# Substitutions in a nanobody against a Rhizobium FCD domain protein

The starting design was a nanobody (VHH) modelled against a helical face of an FCD domain-containing protein from Rhizobium. All structures and binding effects described here were computed rather than measured.

Target sequence: MAEKEASSESFQIGLKSLLDRHPELRPYVPVASRWTELIETYGDALMAKAKWQSDTSDHEMILDHYVAVCDELEATLLANFRAEGW

Starting nanobody: QVQLQESGGGLVQPGGSLRLSCAASGFTFGFYRMNWVRQAPGEGREWVSSINGDGSETYYADSVKGRFTIARDNVKNTLYLLMDSLKSDDTAVYYCARAPAFLRHGRRVYLSWGQGTQVTVSS

Backbone model:
Amino acid sequence: MAEKEASSESFQIGLKSLLDRHPELRPYVPVASRWTELIETYGDALMAKAKWQSDTSDHEMILDHYVAVCDELEATLLANFRAEGW
Amino acid sequence: QVQLQESGGGLVQPGGSLRLSCAASGFTFGFYRMNWVRQAPGEGREWVSSINGDGSETYYADSVKGRFTIARDNVKNTLYLLMDSLKSDDTAVYYCARAPAFLRHGRRVYLSWGQGTQVTVSS
Repeated sequence: MAEKEASSESFQIGLKSLLDRHPELRPYVPVASRWTELIETYGDALMAKAKWQSDTSDHEMILDHYVAVCDELEATLLANFRAEGW
Repeated sequence: QVQLQESGGGLVQPGGSLRLSCAASGFTFGFYRMNWVRQAPGEGREWVSSINGDGSETYYADSVKGRFTIARDNVKNTLYLLMDSLKSDDTAVYYCARAPAFLRHGRRVYLSWGQGTQVTVSS
């Protein structure tokens, strides 16, 4: 069971990136558990984007897709935090 | 600009049929997993069905298996839900929901939603 840890690697990557990009969210970390799956998905998308960025092959369309997905997931997370009073 | 617009809802008697459509624009439709999610009055949202980007894999909630069929047309950028043998319990607002292609169907992470279309099944 992936949740037998306090958090998954994907969750920690997603949360860390979100907080690094938006440090004003740090006081709201305790509510992040409401969106564990969304934060994990963001982490997964970031790892996929990094994989395609390191590929020296010409895969511009695939990289552009993962960039867009990361941007959309980040925007969704920001909107969720704003709804909590951020 | 991502847009999802549902249509095809209405009032139908038990045992009847409806076909829902969701017109998609502003994104590369075939790159995304698409879902139908419904919300009955006073209840939370309930996942109904999913279809992967090229349409080769379909998934259904147990409550609708054998009665509902999800389909997509990636040329017309349209998602469908064919609903047969409708019951009063199927009464809900039905939403089209877009998800990243890399997600397994069991994750309930959605990037965008339509406005919904009302389905009412009453005798």

Numbering runs sequentially along each chain and follows no antibody scheme. In the nanobody's CDR1, Phe31 lay against target Met61 and His65, with Tyr32 also meeting that histidine. CDR3 supplied the rest. Its Pro100 rested on target Val69, Phe102 sat among target Thr41, Ala45, Tyr66 and Val69, and Leu103 touched target Thr41. Binder Val109 covered target Glu37, Leu38 and Thr41, while Leu111 leaned on target Glu72 and Leu73.

The polar contacts involved the target's acids. Binder Arg98 formed a salt bridge with Glu72, Arg107 paired with Glu37 and Glu40, and Arg108 made a backbone hydrogen bond to Glu37.

## 1. Tyr32Asn/Arg107Lys/Arg108Tyr

For Tyr32Asn/Arg107Lys/Arg108Tyr, the prediction was weaker binding than the starting design. The original residues had touched target His65, Glu37 and Glu40, so both contacting loops were altered at once. The mutant could not be placed reliably, and no single substitution could be blamed.

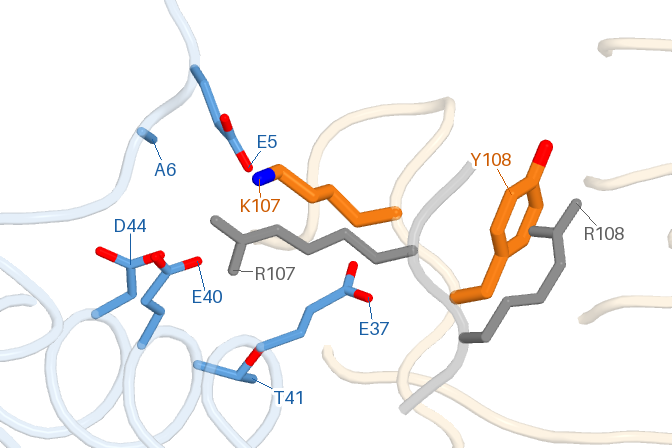
Arg107Lys and Arg108Tyr near target Glu37 and Glu40, with old side chains gray, new ones orange and target residues blue. Here and below, any dashes link polar atoms that lie close in one sampled model; the text goes by what most predictions agree on, which may be fewer bonds.

## 2. Gly30Ser/Phe31Tyr/Arg107Phe

After Gly30Ser/Phe31Tyr/Arg107Phe, the nanobody was predicted to bind much as before. Its Tyr31 kept target His65 but lost Met61, and neither Ser30 nor Phe107 made a lasting contact. Binder Arg104, however, picked up target Ser10 and Asp44, which may have offset the salt bridges lost at 107. The starting design remained the best so far.

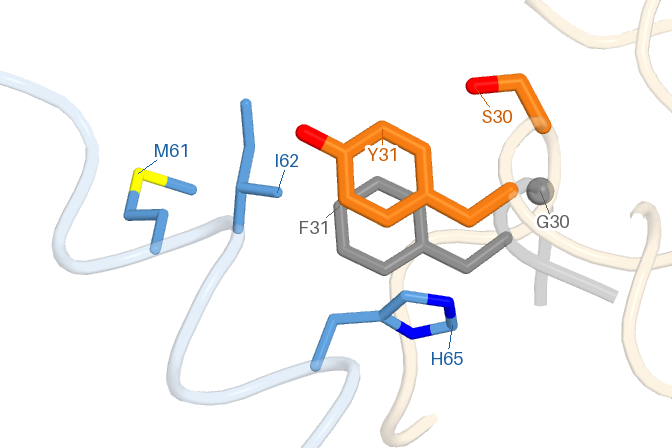
Phe31Tyr and Gly30Ser with target Met61, Ile62 and His65.

## 3. Arg98Asn

The Arg98Asn mutant's predicted hold on the target weakened. No dependable pose emerged, but asparagine is short and neutral, and presumably could not replace the arginine's salt bridge to target Glu72.

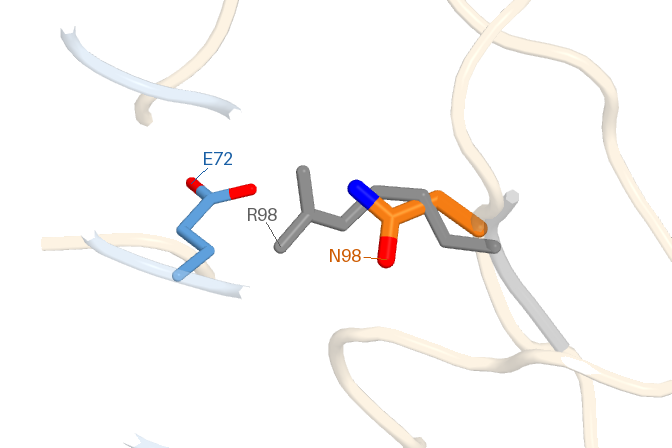
Arg98Asn with target Glu72.

## 4. Arg108Lys

The Arg108Lys mutant was expected to bind about the same and was not kept. The hydrogen bond to target Glu37 survived, as made sense for a contact formed through the binder's backbone, and the positive charge was conserved too.

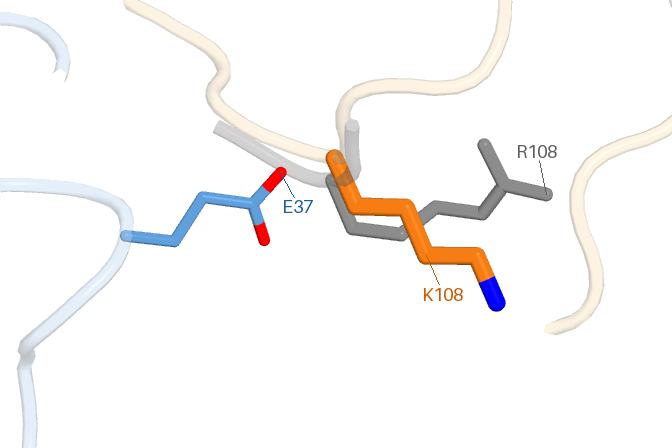
Arg108Lys with target Glu37.

## 5. Tyr32Phe/Pro100Ser/Arg107Lys

Tyr32Phe/Pro100Ser/Arg107Lys was predicted to reduce binding sharply. The old residues had met target His65, Val69, Glu37 and Glu40, and the new ones could not be located with confidence. Serine may have loosened a loop that proline had stiffened, though its effect was not separated from the others.

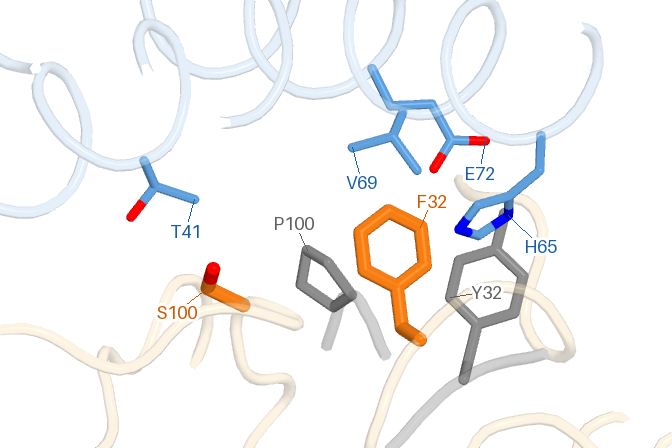
Tyr32Phe and Pro100Ser near target His65 and Val69.

## 6. Pro100Leu

With Pro100Leu, the modelled nanobody bound more loosely. Leucine still reached target Val69, but binder Phe102 came away from target Thr41. This suggested that the proline ring helped shape CDR3 in a way that a larger nonpolar side chain did not.

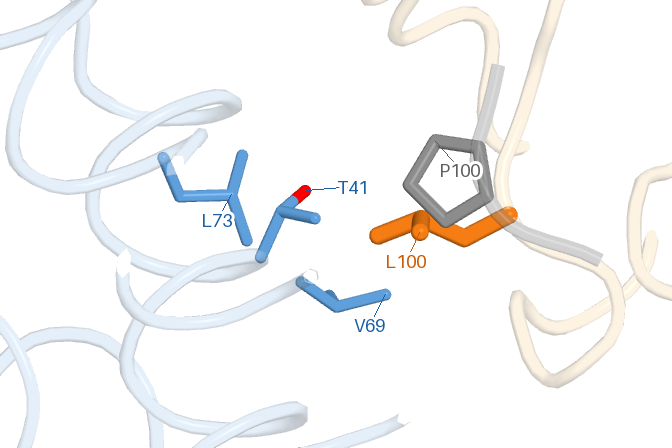
Pro100Leu with target Thr41, Val69 and Leu73.

## 7. Phe31Thr/Phe102Leu

Predicted engagement strengthened with Phe31Thr/Phe102Leu, which became the best design so far. Binder Thr31 stayed against target Met61 and His65 and added a hydrogen bond to the histidine, as did the backbone of binder Ala101. Leu102 kept target Ala45 and Tyr66, trading Thr41 and Val69 for Asp44. The smaller side chains may have let the loops settle around His65, outweighing losses such as binder Arg107's salt bridge to target Glu37.

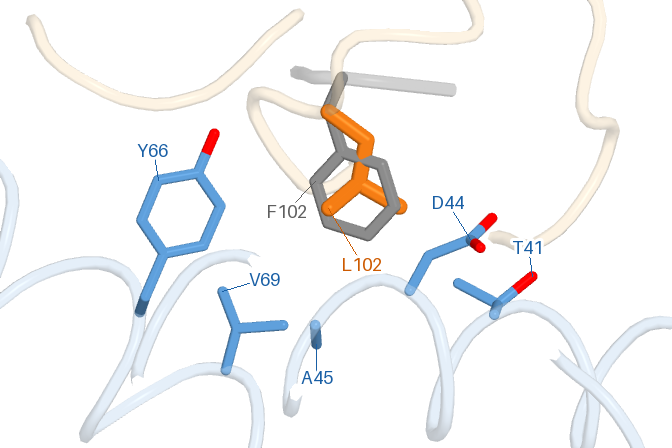
Phe102Leu among target Thr41, Asp44, Ala45, Tyr66 and Val69.

## 8. Gly53Asp/Val109Phe

The Gly53Asp/Val109Phe mutant was computed to bind far worse than that new design. Binder position 53, in CDR2, made no stable contact either way. Phe109 kept the valine's partners and added target Leu73, but neighbouring Arg107 lost its packing against target Glu40 and Thr41, and Leu111 left target Glu72. The ring may have crowded them, and an extra negative charge may also have suited this acidic target poorly.

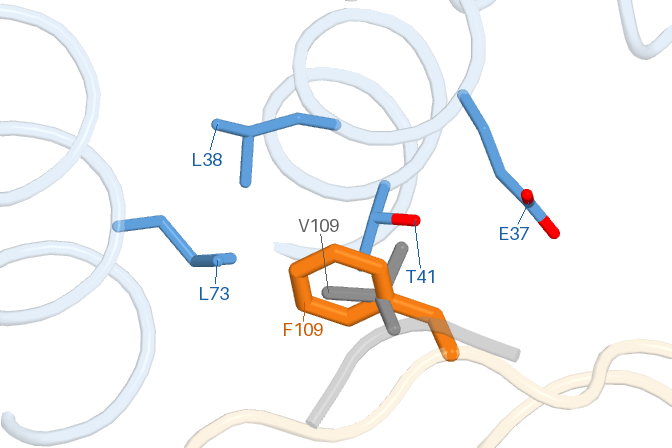
Val109Phe with target Glu37, Leu38, Thr41 and Leu73.

## 9. Arg107Tyr

For Arg107Tyr, the prediction was stronger binding, and the substitution was carried forward. By then the arginine had lain against target Glu40 and Thr41, with salt bridges to Glu40 and Asp44. Tyrosine instead rested across target Glu37 and Glu40 and hydrogen-bonded to the latter. A rigid ring with a polar tip apparently served better here than a flexible positive charge, even among acids.

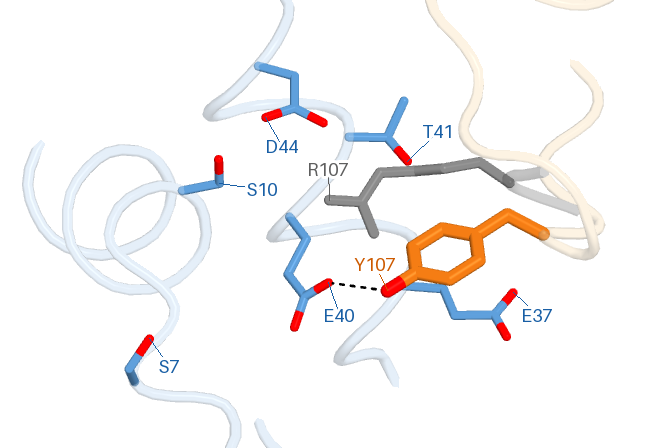
Arg107Tyr near target Glu37, Glu40, Thr41 and Asp44.

## 10. Tyr32Thr/Gly106Tyr/Tyr107Asp

After Tyr32Thr/Gly106Tyr/Tyr107Asp, expected binding was much looser, and the pose was uncertain. Aspartate at 107 would probably have been repelled by target Glu37 and Glu40. The mutant also removed the binder ring that covered target His65 and Val69, and added bulk where Gly106 had only grazed target Glu37.

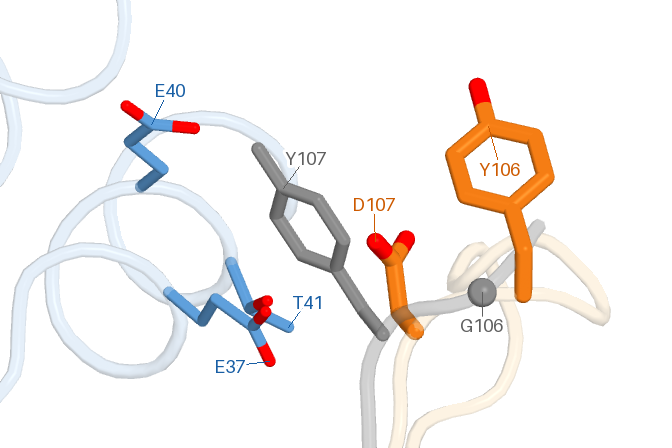
Tyr107Asp and Gly106Tyr, overlaid on the earlier design's pose, with target Glu37, Glu40 and Thr41.

## 11. Thr31Phe

The Thr31Phe mutant's modelled engagement faded. Phenylalanine touched target His65 but lost Met61 and the threonine's hydrogen bond. Binder Tyr32 gained a hydrogen bond to that histidine, while Ala101 and Tyr107 lost theirs to target His65 and Glu40, respectively. In this background, the small polar residue seemed to support the better arrangement.

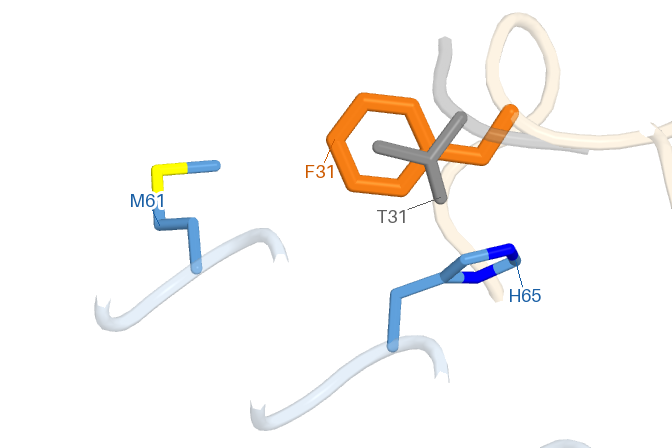
Thr31Phe with target Met61 and His65.

## 12. Tyr32Phe/Arg98Tyr/Ala101Gln

The Tyr32Phe/Arg98Tyr/Ala101Gln mutant was predicted to bind far worse and gave no trustworthy pose. Removing the charge that paired with target Glu72 was a plausible cause, given Arg98Asn. Glutamine may also have been too large where binder Ala101 had nestled against target His65.

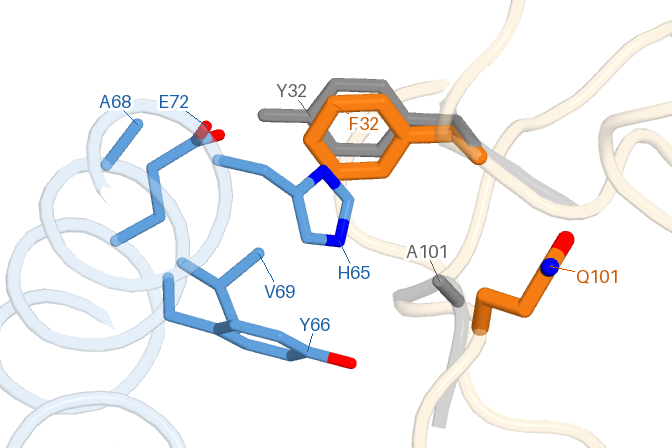
Tyr32Phe and Ala101Gln, overlaid on the earlier design's pose, near target His65, Tyr66 and Val69.

## 13. Thr31Phe/Ala99Ser/His105Pro

Thr31Phe/Ala99Ser/His105Pro enhanced predicted binding and became the best design so far. Phe31 covered target Met61 and His65 without the threonine's hydrogen bond. Binder Leu103 regained target Thr41 as Val109 left it, and Ala101 parted from target His65. Positions 99 and 105 made no persistent contact before or after, so the contacts did not explain the gain. Since Thr31Phe alone had been unfavorable, one or both CDR3 substitutions probably helped, perhaps by shaping the loop.

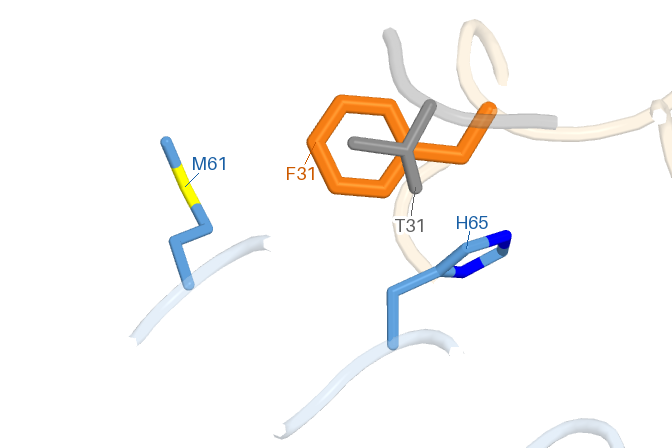
Thr31Phe beside target Met61 and His65.

## 14. Arg98His/Arg104His

With Arg98His/Arg104His, the nanobody was expected to bind much more loosely. Its Arg98 had paired with target Glu72, while Arg104 had formed salt bridges to target Glu40 and Asp44 and a hydrogen bond to Ser10. Histidine, shorter and mostly neutral, was probably a poor stand-in, although the mutant's placement was too uncertain to show this.

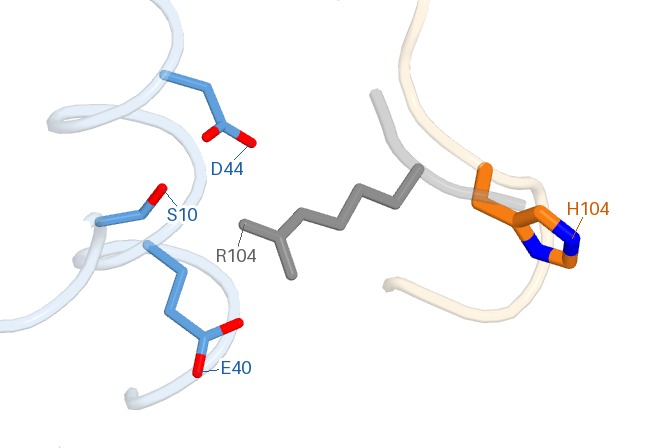
Arg104His, overlaid on the earlier design's pose, with target Ser10, Glu40 and Asp44.

## 15. Gly30Ser/Leu102Phe/Tyr107Arg

Computed engagement fell steeply with Gly30Ser/Leu102Phe/Tyr107Arg. Binder Ser30 found no steady partner, and Phe102 added target Thr41 and Val69 to the leucine's contacts. Arg107 formed a salt bridge with target Glu40 while binder Arg104 lost its own, so the arginines may have competed. That fitted the earlier preference for Tyr107, but left the share of Phe102 unresolved.

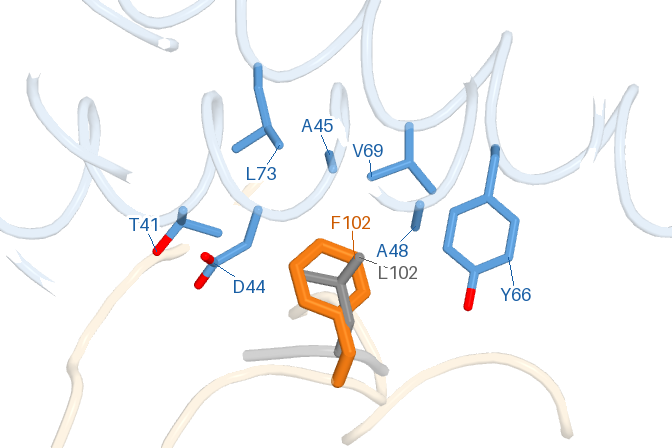
Leu102Phe among target Thr41, Asp44, Ala45, Tyr66 and Val69.

## 16. Leu111Phe

The Leu111Phe mutant was modelled as binding worse. The ring met target Glu72 and Leu73 just as leucine had, but binder Pro100 lost target Val69. The added bulk may have propped that part of CDR3 away from the helix.

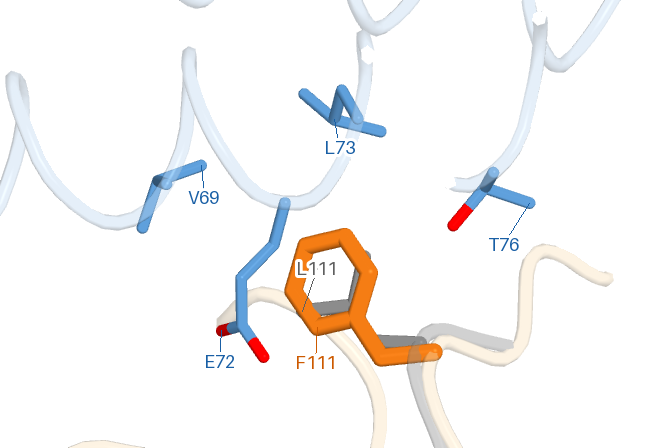
Leu111Phe with target Val69, Glu72, Leu73 and Thr76.

## 17. Arg98Asn/Arg104Thr

For Arg98Asn/Arg104Thr, the prediction was greatly reduced binding, with no reliable pose. Neither short, neutral side chain could reproduce the salt bridges to target Glu72, Glu40 and Asp44. The drop was larger than for Arg98Asn alone, hinting that binder Arg104 mattered too, though the backgrounds differed.

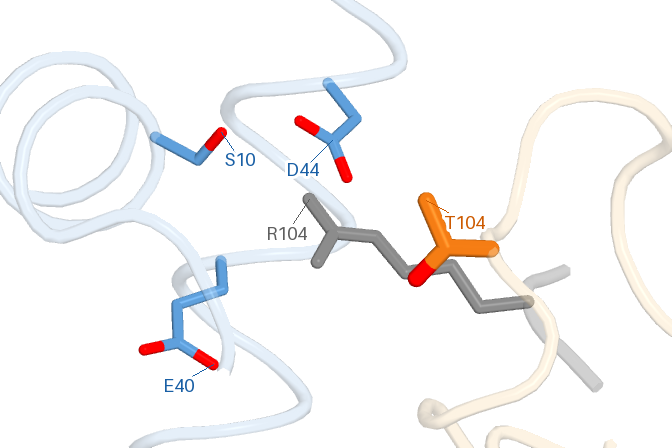
Arg104Thr with target Ser10, Glu40 and Asp44.

## 18. Tyr32Phe

After Tyr32Phe, predicted binding stayed about level, and tyrosine was retained. The ring still lay on target His65 and also reached Val69. The hydroxyl seemed dispensable, which pointed to the accompanying substitutions as the likelier trouble in mutants 5 and 12.

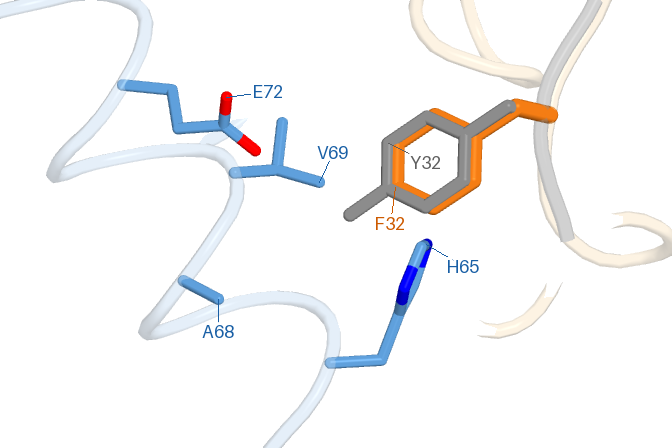
Tyr32Phe with target His65, Ala68, Val69 and Glu72.

## 19. Phe31Asn/Leu102Asp

The Phe31Asn/Leu102Asp mutant's predicted grip weakened greatly. Asn31 lost target Met61 and only brushed His65, while Asp102 kept just a glancing contact with target Tyr66. Binder Leu103 took over target Asp44 and Ala45, apparently without making up the loss. Both substitutions removed nonpolar surface, and the new carboxylate was probably repelled by target Asp44.

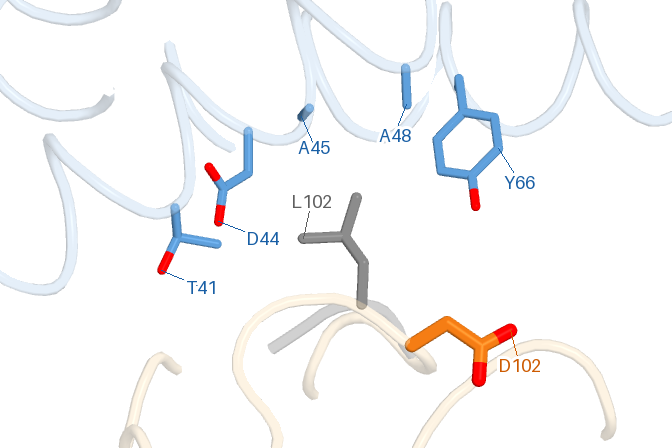
Leu102Asp near target Asp44, Ala45 and Tyr66.

## The resulting design and what the target wants

The best design overall was mutant 13, predicted to bind far better than the start, with a confidently modelled interface. It carried Ala99Ser/Phe102Leu/His105Pro/Arg107Tyr, position 31 having returned to phenylalanine.

Final nanobody: QVQLQESGGGLVQPGGSLRLSCAASGFTFGFYRMNWVRQAPGEGREWVSSINGDGSETYYADSVKGRFTIARDNVKNTLYLLMDSLKSDDTAVYYCARSPALLRPGYRVYLSWGQGTQVTVSS

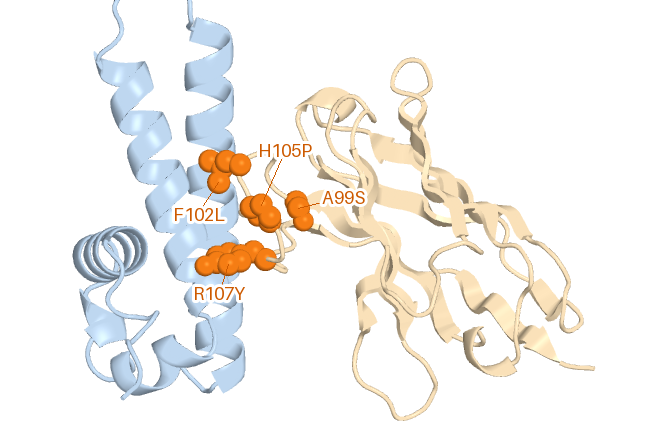
The whole final complex, with the target pale blue, the binder pale orange and side chains that differ from the start as orange spheres.

The predictions favored long, positive side chains at binder position 98, facing target Glu72, and probably at 104, facing target Glu40 and Asp44. At 107 they preferred tyrosine to arginine, lying across target Glu37 and Glu40. Position 108 bonded through its backbone and tolerated lysine.

For packing, they favored a binder with Pro100 on target Val69 and moderately sized aliphatic residues elsewhere: Leu102 by target Ala45 and Tyr66, Val109 by target Leu38, and Leu111 by target Leu73. Of these, only 100 and 111 were tested alone. Around target Met61 and His65, binder position 32 accepted tyrosine or phenylalanine, while 31 did well as threonine, or as phenylalanine alongside Ser99 and Pro105.

The predictions argued against removing the arginines at 98 and 104, replacing Pro100, or putting a ring at 111. On the less direct evidence of combined substitutions, they also disfavored a ring at 109 and aspartate at 102 or 107, next to the target's own acids.